The starting design was a 64-residue, three-helix minibinder against the HTH marR-type domain-containing protein from Katanobacteria. All structures and binding effects described here were computed, and none was measured in a lab.

Target sequence: MGKTREQSIQMLLEKLACIFRTVASNTEFPFKQNHLNKTQAHILFFVARSKNDIAVKDLAKALKITSGAVTQYLNELVTKGLVKREEDQKDRRILKITLTESTKKHFETFKKVYFSAVCPLFADLADGEINQIAALLGKIRTDF

Starting binder: MSDDDDDETRQQAAQLVGYLVQFGPEDKESRKIIKIIIEALLAEETDEDNRRSLQSWLDYLNSQ

Folding the sequences together gives this model.
């Protein structure tokens, strides 16, 4: 009995999730010595991605937690030297959250470590096969 | 024991998504691949905090 289209899609999603979790388990994350909890790590990464200074209200909305909770987590991240608060130049009532220079350097180092951890997982695939997988993934709709 | 390993792996995957969004190439094709990964993870994720984190990144990518 052949697989249905639904069964094939379910298997694909399971394989993608499994591969990505394997990548994650083989990747050494930065800031492990800082003992960040899930929410603190999420805040840190969100601040890192925001090239336009981000405020407490933006973080609270993005993370679906209260501004008070965001403020408490930010106080800890500031104490750990990972982020800083700066007044917005156009509206000094707004405090923007940015990475410290030390934190930016740690993320740059992680990029190199991440790639070194990921490459061996694909050792049994030829370059052409990797390109074929990427091309096929490119056909999947993600703009709903 | 394996349940504990699964929980840690799921948390690491949610954190790695944040890294890929931050460090990954910003072109449309790279963002599309990250969105596919997030959807695959969400399909199996039961932890509320991990789901919130993953959905937050997906919403961010969709707003770009």
């Amino acid at each position: 009995m052949g697989k249905t289209r639904e069964q094939s899609i379910q298997m694909l999603l399971e394989k993608l999730a499994c591969i990505f979790r394997t990548v994650a388990s083989n990747t050494e994350f930065p800031f492990k010595q800082n003992h960040l909890n899930k929410t603190q790590a999420h805040i840190l990464f969100f601040v890192a991605r925001s090239k336009n200074d981000i405020a407490v209200k933006d973080l609270a909305k993005a993370l679906k937690i209260t501004s008070g909770a965001v403020t408490q987590y930010l106080n800890e991240l500031v104490t750990k030297g990972l982020v800083k608060r700066e007044e917005d130049q156009k509206d000094r009532r707004i405090l923007k959250i940015t990475l410290t220079e030390s934190t930016k350097k740690h993320f740059e180092t992680f990029k190199k470590v991440y790639f070194s951890a990921v490459c061996p997982l694909f050792a049994d695939l030829a370059d052409g096969e990797i390109n074929q997988i990427a091309a096929l993934l490119g056909k999947i709709r993600t703009d709903f | 024991m394996s349940d504990d390993d699964d929980d840690e792996t799921r948390q690491q995957a949610a954190q790695l998504v944040g890294y890929l969004v931050q460090f990954g190439p910003e072109d449309k094709e790279s963002r599309k691949i990250i969105k596919i990964i997030i959807e695959a993870l969400l399909a199996e994720e039961t932890d509320e905090d991990n789901r919130r984190s993953l959905q937050s990144w997906l919403d961010y990518l969709n707003s770009q």

Binder helix 1 laid L16, Y19, L20 and F23 along a largely aromatic target surface that included F20, F45, F107, F110 and Y114. Helix 2 reached the target's C-terminal end through I36, while helix 3 set W57 and Y60 against target H42, F46 and R49. Each candidate was made from the working design, meaning the best one up to that point.

Computed against the starting design, V21I, I36E and R52H together were strongly negative for binding. No reliable pose emerged, so only the old contacts offered clues. Binder I36 had nestled against target L137, I140 and T142, a mostly greasy patch where a carboxylate would probably be costly. V21 and R52 had also touched the target, however, so the blame could not be assigned.

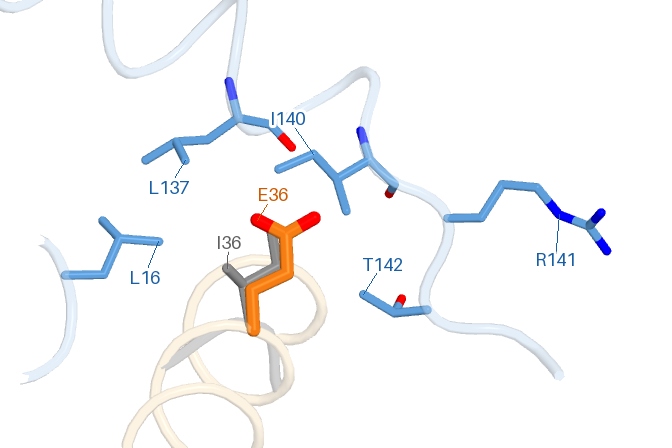
I36E, overlaid on the earlier pose near target L137, I140 and T142, with the old side chain gray, the new one orange and target residues blue. Here and below, any dashes link polar atoms that lie close in one sampled model; only those that persist from model to model count as bonds in the text.

Y19M, V21W and Y60D came out as a predicted regression from the working design. This candidate could not be placed with confidence either. It removed two binder rings, Y19 from target P30, F45, F107 and F110, and Y60 from target F46 and R49. The tryptophan may also have crowded R49.

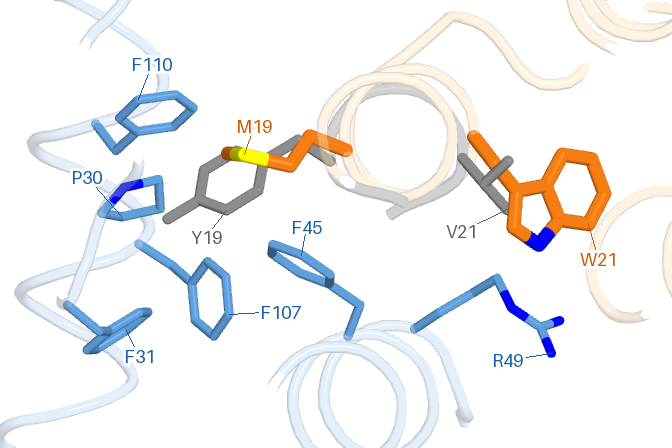
Y19M and V21W with target F45, R49, F107 and F110.

For Q22A, the modelled binding verdict was an improvement. The glutamine had lain against target A48 and R49, with a backbone hydrogen bond to R49. Alanine gave up that bond and touched target F45 and R49, while binder F23 picked up A48. A small, helix-friendly side chain plausibly let helix 1 seat better. Q22A was carried forward.

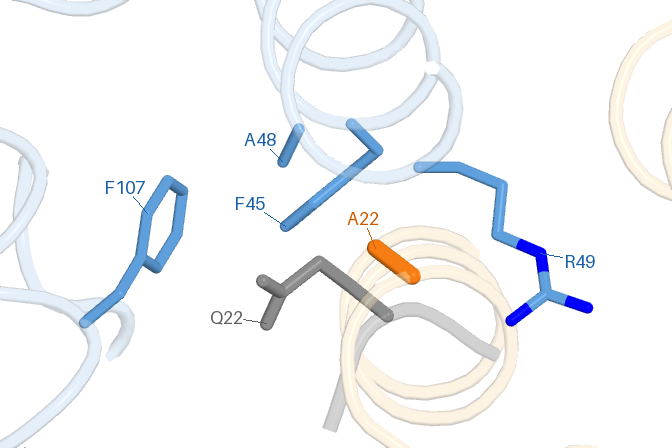
Q22A beside target F45, A48 and R49.

Y19D, computed against the new working design, was strongly negative for binding. The tyrosine had spanned target F45, F107 and F110. Aspartate no longer reached F107, and binder S53 lost its hydrogen bond to target H42. This lone mutation suggested a steep price for replacing a ring with a charge among phenylalanines, which cannot make up for the water a carboxylate sheds.

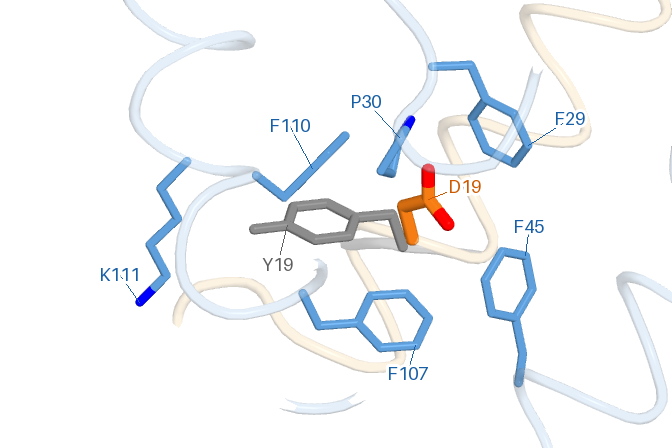
Y19D among target F45, F107 and F110.

Q15F with S53I brought essentially no predicted change. Binder F15 kept target F29 and added K38 and A41, while I53 traded a hydrogen bond to target H42 for packing against H42 and K38. The extra contact may simply have offset the lost bond. Neither mutation was kept.

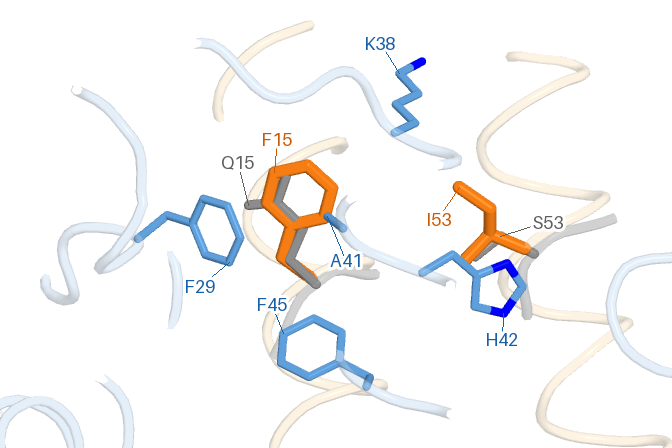
Q15F and S53I with target F29, K38, A41 and H42.

With R10F and L16E in the binder, predicted binding worsened sharply. Binder L16 had sat among target F20, V23, A24, F110 and Y114. Glutamate kept only F20 and A24 and hydrogen-bonded to target T27, and binder L20 also came off Y114. Binder F10 touched target K38 and ended a like-charge pairing with target R21, so the charge at the hydrophobic position 16 was the more natural suspect.

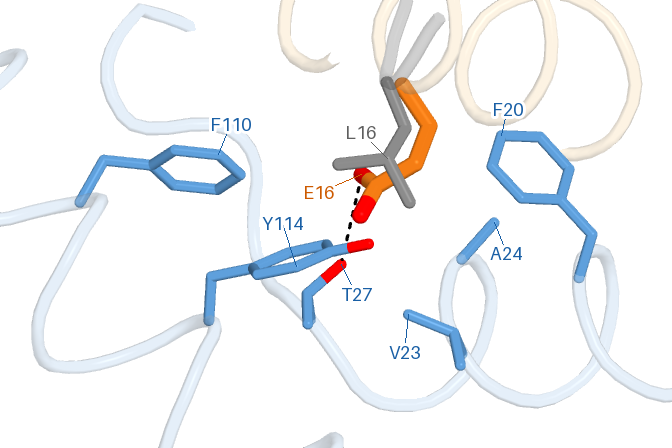
L16E with target F20, V23, A24, T27, F110 and Y114.

Q11N and Q12K gave a predicted improvement on the working design. The shorter amide at position 11 turned a simple contact with target K38 into a hydrogen bond. Binder K12 stayed on target A24 and added a hydrogen bond to the T27 backbone and a salt bridge to E28. Better polar pairing was a likely cause, though neither mutation was isolated. Both joined the working design.

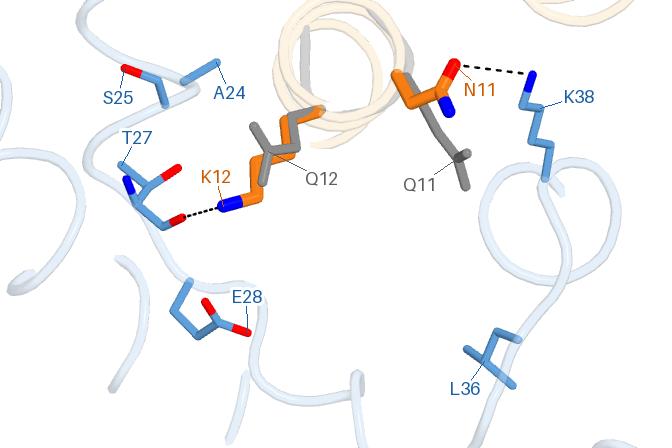
Q11N and Q12K near target A24, T27, E28 and K38.

P25S was computed as flat for binding. The binder's loop proline had had no consistent partner, and serine found a hydrogen bond to target R49. Meanwhile binder E26 stopped packing against that arginine and binder R31 brought its positive charge near it, perhaps cancelling the gain. Proline stayed.

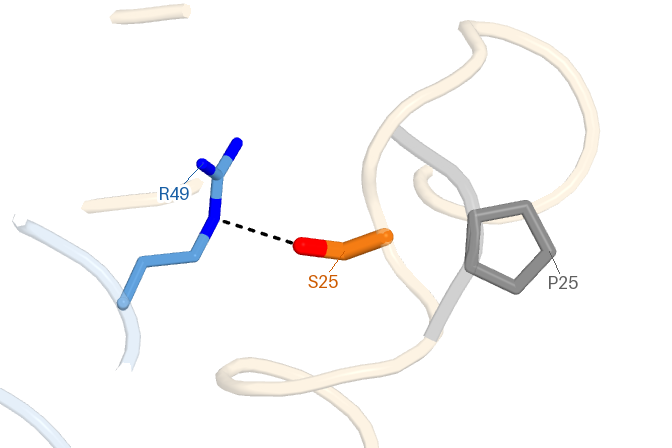
P25S beside target R49, with the old binder overlaid on the new pose.

L16Q with E29D was a modelled step back from the working design. Glutamine at 16 hydrogen-bonded to target T27 and held F20, A24 and Y114, but let go of V23 and F110. Since binder E29 had only grazed target G138, the lost hydrophobic packing seemed the likelier cause.

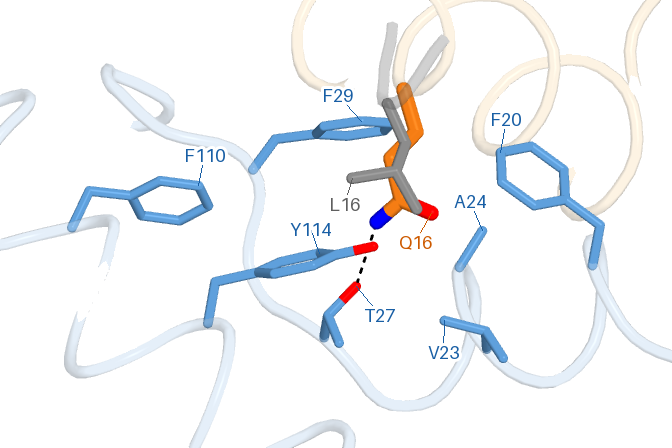
L16Q among target F20, V23, T27, F110 and Y114.

The predicted verdict on R10M, E44M and N50K was much weaker binding. Binder M44 touched target E14 but gave up the salt bridge to target R21, and M10 also left R21. Target K38 lost its hydrogen bonds from binder N50 and N11 and its salt bridge with binder D47, possibly because the new lysine repelled it. Removing like-charge pairings at positions 10 and 44 apparently could not make up for these losses.

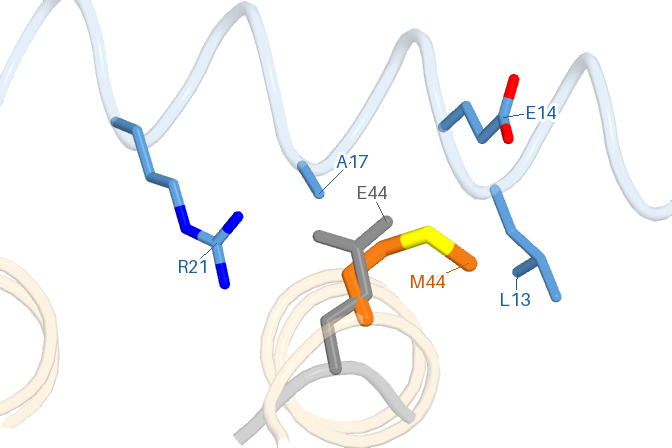
E44M near target E14, A17 and R21.

Computed against the working design, Q15W, L20V and A40V were roughly neutral for binding. Binder W15 extended from target F29 to P30, F45 and F110. The smaller V20 kept target Y114 but lost F20, and V40 touched target L13 and A17 just as alanine had. A gain at 15 may have balanced a loss at 20. None of the three was adopted.

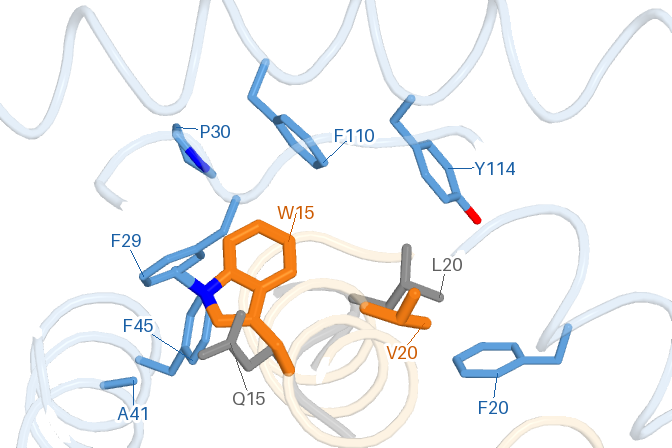
Q15W and L20V with target F20, F29, F45, F110 and Y114.

N11H, V21A and Y60E amounted to a predicted regression. Binder H11 touched target K38 without the asparagine's hydrogen bond, while A21 preserved the backbone bond to target R49. Binder E60 stayed against target F46 and formed a salt bridge to R49, but binder E26 lost its own bridge to that arginine. The candidate seemed to have swapped one bridge for another at the cost of a ring and a hydrogen bond.

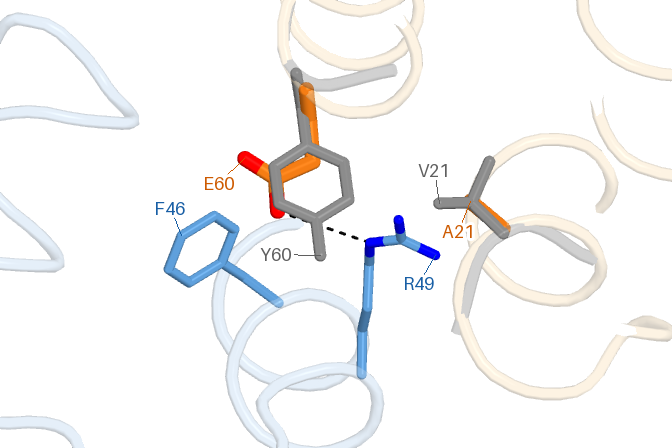
Y60E and V21A beside target F46 and R49.

With E44Q and D49S, modelled binding held steady. Binder Q44 replaced the salt bridge to target R21 with a hydrogen bond and no longer put a negative charge beside target E14, plausibly an even trade. Binder S49 only brushed target K38, where aspartate had made firmer contact. The working design was left as it was.

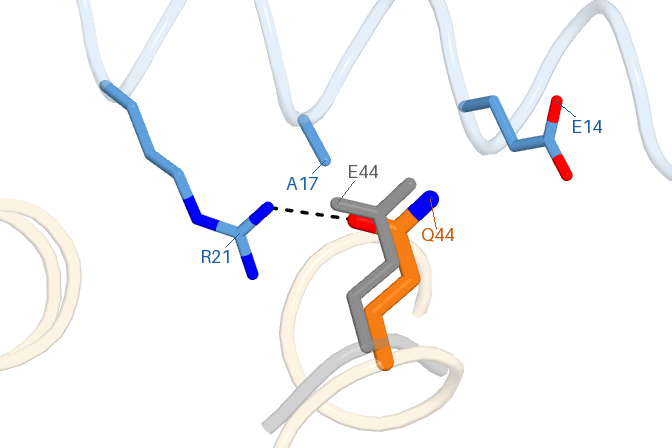
E44Q with target E14, A17 and R21.

L16I, L20F and Y60F were computed as negative for binding. Isoleucine at 16 kept target F20 and A24 but lost V23, F110 and Y114, suggesting that leucine's shape mattered as well as its greasiness. The phenylalanine at binder position 20 had the same partners as before, and binder F60 still lay against target F46 and R49 but lacked the hydroxyl that had bonded to R49. Either loss could have contributed.

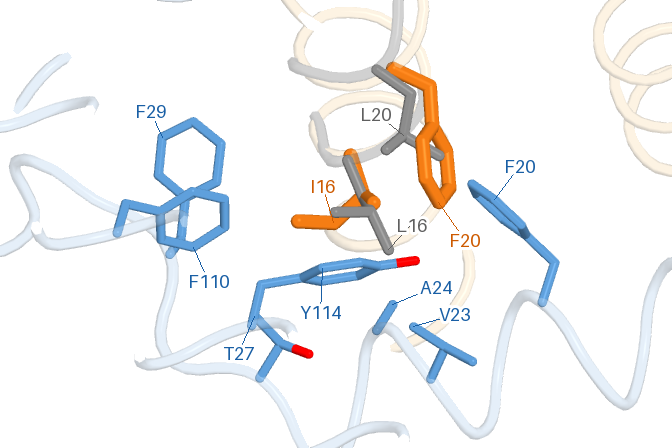
L16I and L20F among target F20, V23, A24, F110 and Y114.

E26K, E39I and D49E came out as a predicted improvement on the working design. The contacts did not explain it. Binder K26 gave up salt bridges to target R49 and K51 and left a positive charge against R49. Position 39 had no consistent target partner before or after, and binder E49 touched target K38 as aspartate had. All three were carried forward.

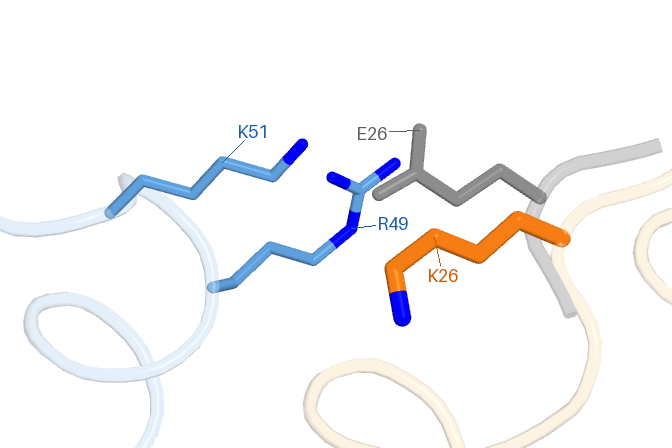
E26K near target R49 and K51.

With Q15L, L16Y and K26E in the binder, predicted binding worsened. Binder L15 kept target F29 but lost A41. Binder Y16 lost target V23 while hydrogen-bonding to T27 and the backbone from T27 to F29, and binder E26 regained its salt bridges to target R49 and K51. The added polar contacts did not carry the candidate, perhaps because tyrosine fitted the leucine's site poorly, though no mutation was tested alone.

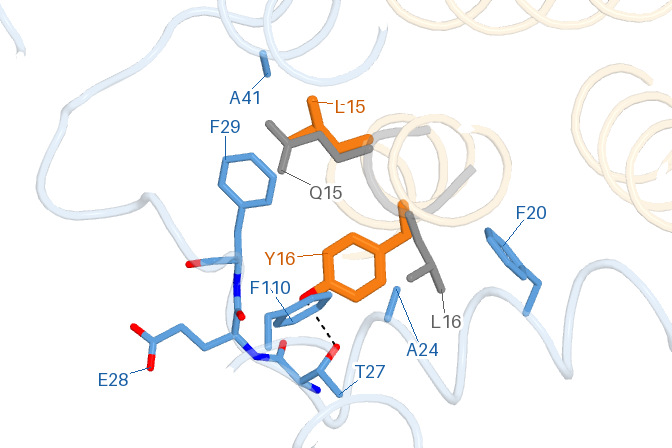
L16Y and Q15L with target F20, T27, E28, F29 and A41.

The best design overall therefore carried Q11N, Q12K, Q22A, E26K, E39I and D49E. It was predicted to bind far better than the start, with a confidently modelled interface.

Final binder: MSDDDDDETRNKAAQLVGYLVAFGPKDKESRKIIKIIIIALLAEETDEENRRSLQSWLDYLNSQ

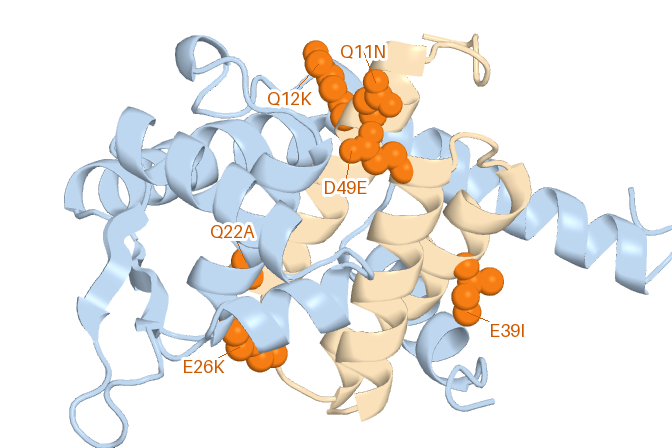
The final complex, with the target pale blue, the binder pale orange and the side chains that differ from the start as orange spheres.

Against this target, the predictions favored a hydrophobic face on binder helix 1, with leucine at 16 among target F20, V23, F110 and Y114, tyrosine at 19 against target F45, F107 and F110, and a small alanine at 22. Every candidate that replaced binder L16, Y19, I36 or Y60 fared worse, although only Y19D was tested alone. That argued for also keeping an aliphatic side chain at 36 against target L137 and I140, and tyrosine at 60 against target F46 and R49.

Around that core, the predictions favored hydrogen-bonding or acidic partners for target K38, supplied by binder N11 and D47, and glutamate or glutamine at 44 for target R21. Candidates with a large ring at 15 gained nothing overall, and salt bridges to target R49 were no reliable guide to predicted binding. The main things to avoid were carboxylates in the hydrophobic patches, trading snug packing for hydrogen bonds at 16, and stripping target K38 and R21 of their polar partners.